# Gripping a loop-rich patch on a ricin-type domain

How does an antibody hold a surface made mostly of loops, where greasy side chains sit among charged groups and bare, glycine-rich backbone? Covering the greasy parts is favorable, but every polar group that loses its water needs a new partner. That is the problem posed by this site on a RICIN domain-containing protein from Actinomycetes.

Target sequence: MAAGVLVYSHASGGRCVDIVGDKGKDGSPLEIWDCNGHNWQKWDFRSDGTARSMGLCMDIAWASTENGAVIQLAKCNGGWAQKFKVNSSHDLVNTAIGKCVDVKDTGTANGTRLQLWTCNGQDNQKWSKR

Starting antibody Fv: VH: EVQLVESGGGLVQPGGSLRLSCAASGFTISNSFIHWVRQAPGKGLEWVASIFAENGITSYADSVKGRFTISADTSKNTAYLQMNSLRAEDTAVYYCARRPSYHLSYWGQGTLVTVSS VL: DIQMTQSPSSLSASVGDRVTITCRASQSIGNLLAWYQQKPGKAPKLLIYSASSLASGVPSRFSGSRSGTDFTLTISSLQPEDFATYYCQQGVDIPLTFGQGTKVEIK

In silico complex, binder last:
Amino acid sequence: MAAGVLVYSHASGGRCVDIVGDKGKDGSPLEIWDCNGHNWQKWDFRSDGTARSMGLCMDIAWASTENGAVIQLAKCNGGWAQKFKVNSSHDLVNTAIGKCVDVKDTGTANGTRLQLWTCNGQDNQKWSKR
Amino acid sequence: EVQLVESGGGLVQPGGSLRLSCAASGFTISNSFIHWVRQAPGKGLEWVASIFAENGITSYADSVKGRFTISADTSKNTAYLQMNSLRAEDTAVYYCARRPSYHLSYWGQGTLVTVSS
Amino acid sequence: DIQMTQSPSSLSASVGDRVTITCRASQSIGNLLAWYQQKPGKAPKLLIYSASSLASGVPSRFSGSRSGTDFTLTISSLQPEDFATYYCQQGVDIPLTFGQGTKVEIK
């Protein structure tokens, strides 16, 4: 049963992908936070290539292709900026452009934001499902 | 100013090959989606191929898969469309276009490819 | 594949008329719909992106709207320079697909 998994960082003591503000709101940024198992940390990786939480999709803000682009929660639209998977190398990757979800500035604290970055193999870009 | 300039079109016999170029200025192609879109005489627009140049991710329309190859040379800020095994139905004006997000914001002027005996 | 059905295929109108062109997607595409204008011998030009946002330099007489999977391009007061063919395009998924086009002719 794959619905509603936690996605935890290989860095920073294993903190989880979390929705800023703990609400399913379009435009909420994503962050790392201590894993708590609440719905705002549960992600459903769907066969359509989307990663969904609280009925919304993981999204690259503005459909930017630039390093540093904000990773957020947004209304699902089917677009390339919402296609994500965790691959066998533990990258959480946008499959359309081959760039990784990255913990900003290699930060480790609760509330550290997630961003889009060129995949570089460092632990702040490595994720596992639980 | 963002510009895209296509070149390399011409008259070619069926089964022949051509290579189209799309020279970009005003932006760096490495971090952009570049698309080829064609328009047969008197007809509508048809998407042909795309590339995200930074890591070489490509996609093709079924009608050209296996015959056309899109590529990019980031040192020349130029994308290419290699067209092999050309058929009469490939006759069209070929545009290159940049997609910053979900829409084709910048288009070149087009280059005509005519496939005829 | 996402099909884009555009209507009408052509229309004739007078300067000053309100012109409406419609486009229907075969499945939900959210707001990820663009409108292009193409004049003879020229490349397409972006008019509307994200269903209703005007591209830079586009006159305010052009507008776009969405109702579900139905999209509308409106020209509130047709001008002589608006004689052209108009295309919608979904930006959601490859293959990128266009409507069949609407030729607007000035009476």

Every structure and outcome here comes from computation, and no affinity has been measured. The prefixes H: and L: mark the antibody's heavy and light chains, while target residues have none. Numbering is sequential along each chain.

At the start, H:F33 and H:Y102 lie against W80, and H:F33, H:F52 and H:I57 gather around I97. H:E54 forms a salt bridge with K99. Each round mutates the baseline, meaning the best design so far.

## The CDR3 loops and CDR-H1

Is L:V92A an improvement or a regression in predicted binding? A regression, so the baseline stays. The valine in CDR-L3 rests on G78, and with alanine the model finds no reliable placement. Losing that small nonpolar contact may matter in this background.

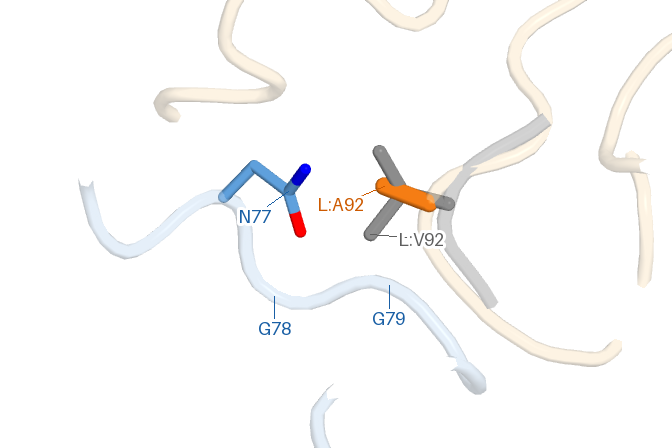
L:V92A is laid onto the earlier pose near N77, G78 and G79, with the old side chain gray, the new one orange and target residues blue. Here and below, any dashes link polar atoms that lie close in one sampled model; a bond that most other predictions lack is treated as absent in the text.

Does H:R99K sacrifice binding strength? Yes, by prediction, so we set it aside. The CDR-H3 arginine only grazes W80, and the lysine variant has no dependable pose. Both are positively charged, and so faint a contact does not explain the loss.

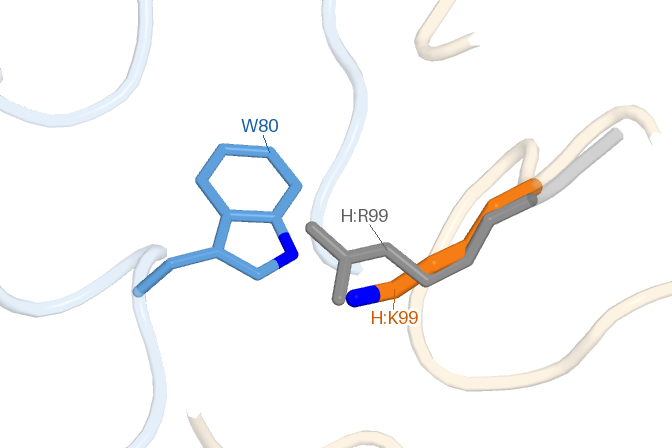
H:R99K is shown beside target W80.

Does H:N31S + H:P100I + L:V92A gain affinity? Yes, computed affinity improves, and this becomes the baseline. In CDR-H1, H:S31 keeps the backbone hydrogen bond to T65 and the bond to E66, shedding asparagine's other contacts with T65 and K99. H:P100 brushes A63, whereas isoleucine finds no lasting partner. L:A92 trades contact with G78 for a backbone-to-backbone hydrogen bond with W80. We cannot assign the credit, but notice that a mutation that hurts alone can belong to a better combination.

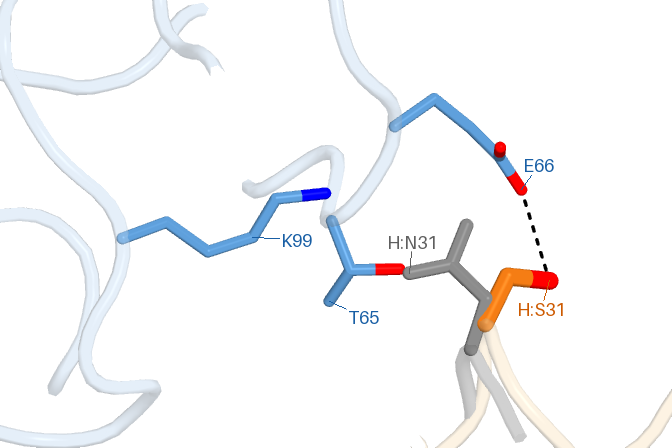
H:N31S is shown with target T65, E66 and K99.

Would H:R99N hurt how the antibody sticks? No, it is predicted to help, and we carry it forward. Asparagine, like arginine, hardly reaches W80. Elsewhere, H:N55 gains a hydrogen bond to the G98 backbone while H:F33 leaves T65, so the benefit may be indirect.

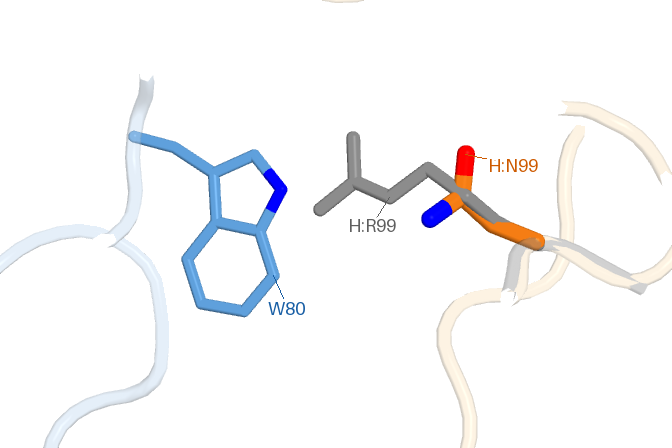
H:R99N is shown beside target W80.

Would you keep H:S101V + L:A92S or drop it? Drop it; modelled binding suffers badly, with no convincing pose. In the baseline, H:S101 hydrogen-bonds to the W62 backbone, and both mutated positions bond to W80 through their own backbones. Valine lacks serine's hydroxyl, a plausible cost, though either mutation could be responsible.

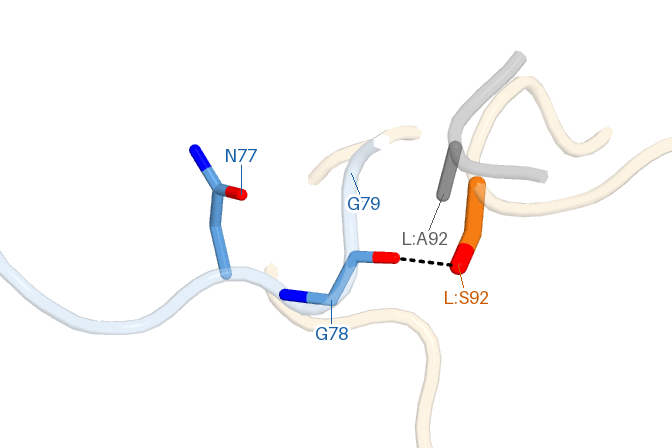
L:A92S is shown with target N77, G78 and G79.

## Around W80 and N77

Is H:F33W + H:F52W + L:A92V worth synthesizing for tighter binding? No, it is expected to bind far worse, and its placement is uncertain. H:F33 sits against W80, A96 and I97, and H:F52 against T65, I97 and K99. Two larger rings may crowd this shared space, although the returning valine could also disturb the bond between L:A92 and W80.

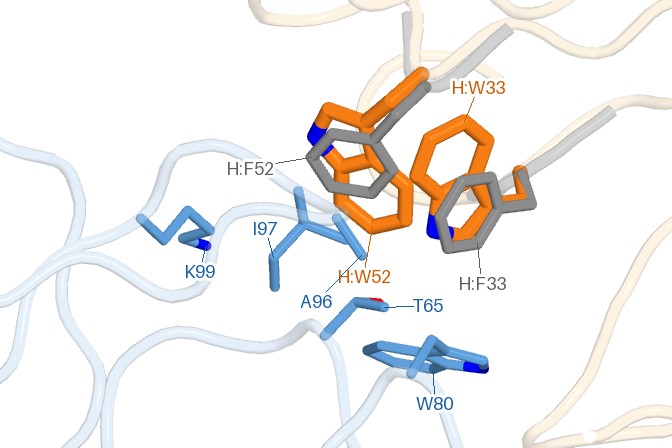
H:F33W + H:F52W is laid onto the earlier pose near target T65, W80, A96, I97 and K99.

Is L:L32P a step forward or back? A long step back in predicted binding, with no trustworthy pose. This CDR-L1 leucine leans on N77. Proline has less reach and restricts the backbone, so it may spoil both the contact and the loop's shape.

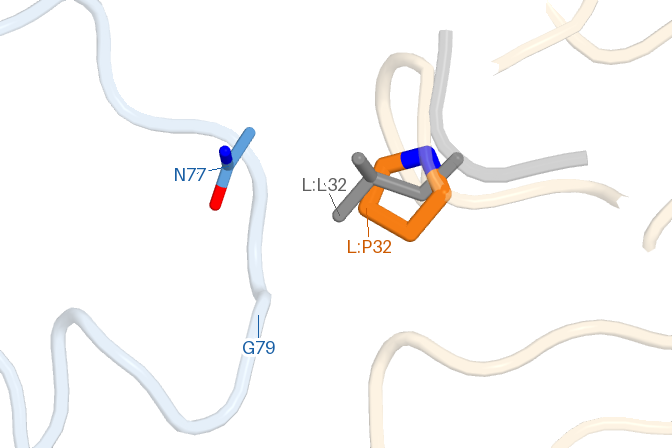
L:L32P is shown with target N77 and G79.

Does H:Y102L cost binding strength? Yes, the computed loss is large, and the model cannot settle on a complex. This CDR-H3 tyrosine covers A63, G79 and W80 and hydrogen-bonds to the A81 backbone. Leucine has neither ring nor hydroxyl, which suggests that greasiness alone is insufficient here.

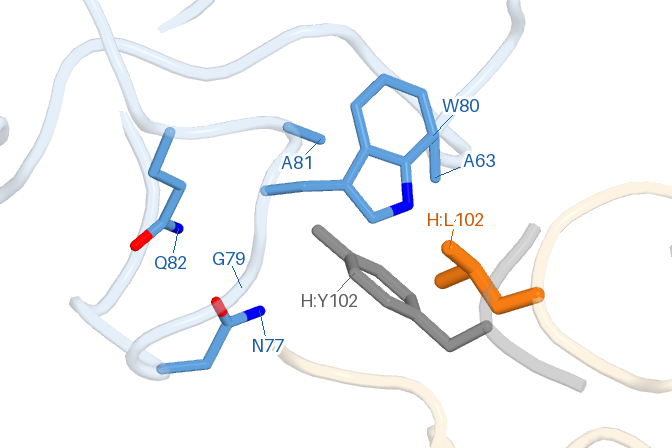
H:Y102L is shown among target A63, N77, G79, W80, A81 and Q82.

Does H:N99Q + L:D93G raise affinity? No, predicted affinity is about the same, and the baseline stands. Glutamine skims W80 as asparagine does, while glycine gives up the aspartate's faint contacts with G78 and K83. The bond between L:A92 and W80 also disappears, so it seems dispensable in this variant.

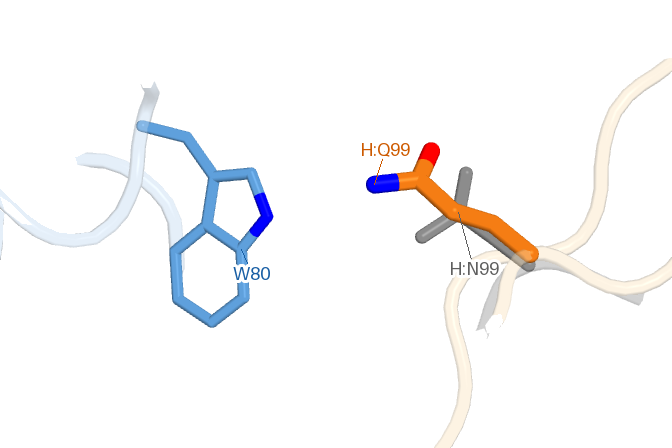
H:N99Q is shown beside target W80.

## CDR-H2 and the stretch from I97 to K99

Would H:F52L + L:I29N weaken the grip? Yes, it is predicted to hurt, so we leave it behind. H:L52 still meets T65 and I97 but misses K99, while L:N29 stays as marginal to N77 as the isoleucine. H:E54 loses its packing against K99 and its bond to T118, and H:S31 loses its bond to E66. New contacts, H:F33 with T65 and H:N55 with K99, apparently fail to compensate.

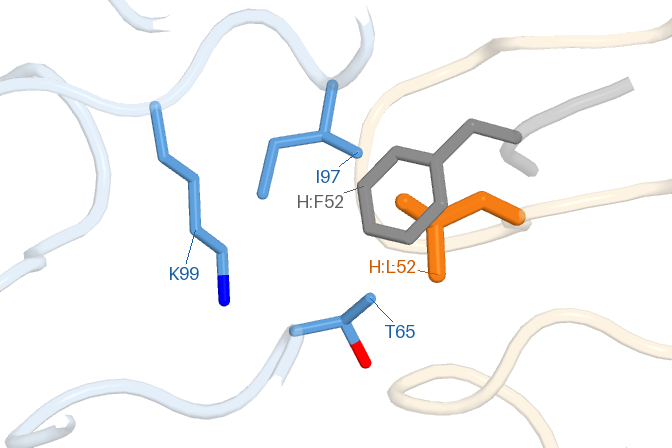
H:F52L is shown with target T65, I97 and K99.

Should we keep H:N55H + L:G91E or discard it? Discard it; expected binding falls sharply, and no clear pose emerges. H:N55 hydrogen-bonds to the backbone of I97 and G98, a geometry histidine may not match. L:G91 lies just within reach of W80, where glutamate would add bulk and charge. Either could do the damage.

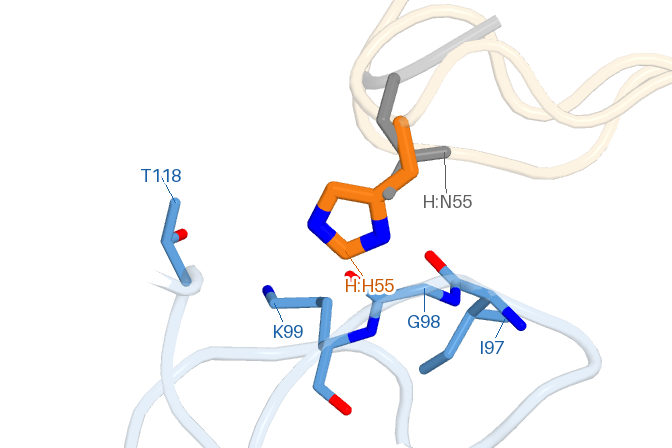
H:N55H is laid onto the earlier pose near target I97, G98, K99 and T118.

If we want tighter binding, is H:F52I + L:L32D + L:A92P worth making? No, it is predicted to be far worse and cannot be placed reliably. It removes the ring lying on T65, I97 and K99, puts a charge beside N77, and takes the amide hydrogen from a residue whose backbone bonds to W80. We cannot separate these possible costs.

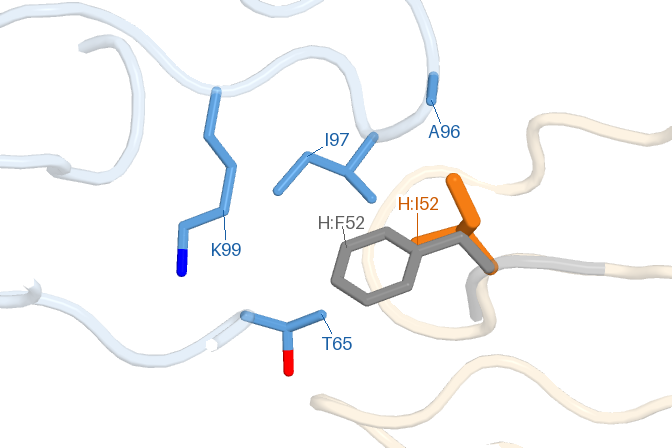
H:F52I is laid onto the earlier pose near target T65, A96, I97 and K99.

## The nonpolar center and its rim

Is H:Y102H an improvement or a regression? A large regression in modelled binding. Histidine still covers A63, G79 and W80, but the bond to A81 goes, the antibody shifts, and H:N55 loses its bond to G98. Together with the leucine result, this suggests that tyrosine's hydroxyl and reach matter.

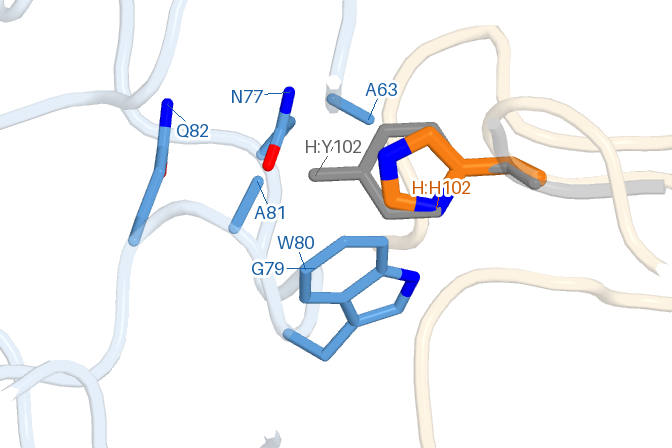
H:Y102H is shown among target A63, N77, G79, W80, A81 and Q82.

Does H:F33L give up binding strength? No, predicted strength improves, making this the baseline. Leucine keeps W80 and I97 but releases A96, and H:S101 loses its backbone bond to W80. Those losses do not explain the gain; perhaps the smaller side chain fits with less strain.

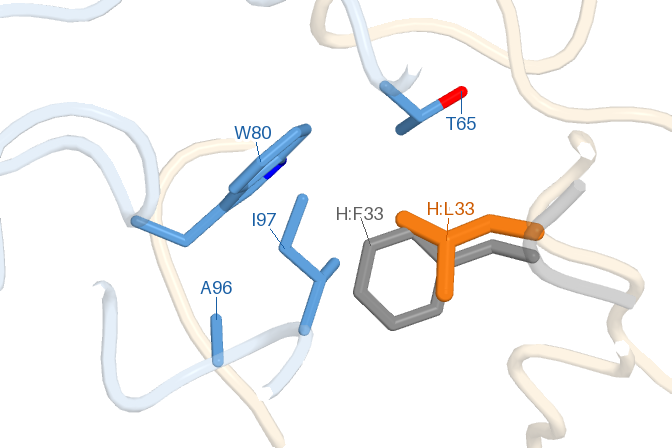
H:F33L is shown with target T65, W80, A96 and I97.

Is H:S32T + H:L33A + H:I57L a gain in affinity? No, computed affinity drops steeply, leaving no credible pose. In the baseline, H:S32 grazes T65, H:L33 spans W80 and I97, and H:I57 presses on I97. Alanine may be too short, and leucine branches differently from isoleucine, but no single cause is isolated.

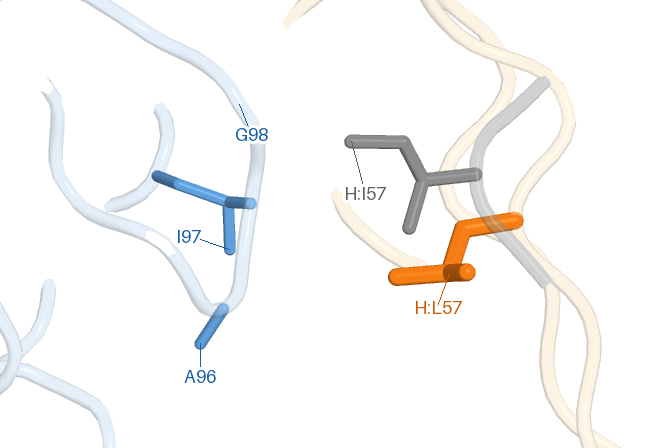
H:I57L is shown with target A96, I97 and G98.

Would H:S30R + L:P95R loosen the antibody's hold? No, it is expected to help, and we adopt it. Neither position touches the target consistently, before or after. Yet H:Y102 now packs against A81, and L:I94 against W80, so one or both mutations may act by adjusting the loops.

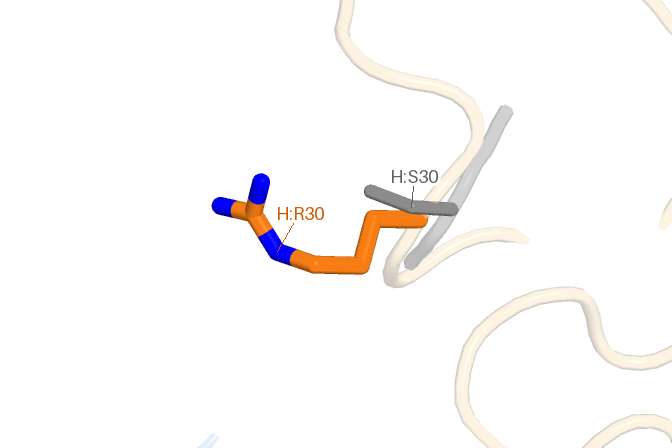
H:S30R is shown with no target residue close enough to draw.

## What the target wants

The best design carries H:S30R + H:N31S + H:F33L + H:R99N + H:P100I + L:V92A + L:P95R. It is predicted to bind far better than the start, with a confidently modelled interface.

Final sequence: VH: EVQLVESGGGLVQPGGSLRLSCAASGFTIRSSLIHWVRQAPGKGLEWVASIFAENGITSYADSVKGRFTISADTSKNTAYLQMNSLRAEDTAVYYCARNISYHLSYWGQGTLVTVSS VL: DIQMTQSPSSLSASVGDRVTITCRASQSIGNLLAWYQQKPGKAPKLLIYSASSLASGVPSRFSGSRSGTDFTLTISSLQPEDFATYYCQQGADIRLTFGQGTKVEIK

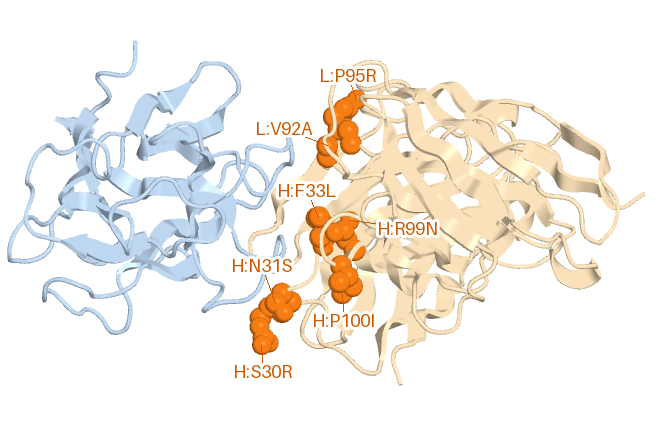
The whole final complex shows the target in pale blue, the binder in pale orange and side chains that differ from the start as orange spheres.

The predictions favor a grip on two neighboring patches. Around W80, they want tyrosine at H:102, supplying both a ring and a hydrogen bond to the A81 backbone. L:I94 packs against W80, L:A92 bonds to its backbone, H:S101 bonds to W62, and L:L32 rests on N77.

Around I97 and K99, they favor nonpolar packing from H:F52 and H:I57, an amide at H:55 for the target's backbone, and an acid at H:54 for the lysine. Nearby, H:S31 bonds to T65 and E66. Several of these preferences rest only on contacts or combined mutations. Single mutations show that leucine beats phenylalanine at H:33, although it is not among the final design's main contacts, and that asparagine beats arginine at H:99.

The predictions argue against leucine or histidine at H:102, proline at L:32, lysine at H:99, and combinations that greatly enlarge or shrink the side chains around I97. They also reward attention to positions with little direct contact, and to retesting a mutation in new company.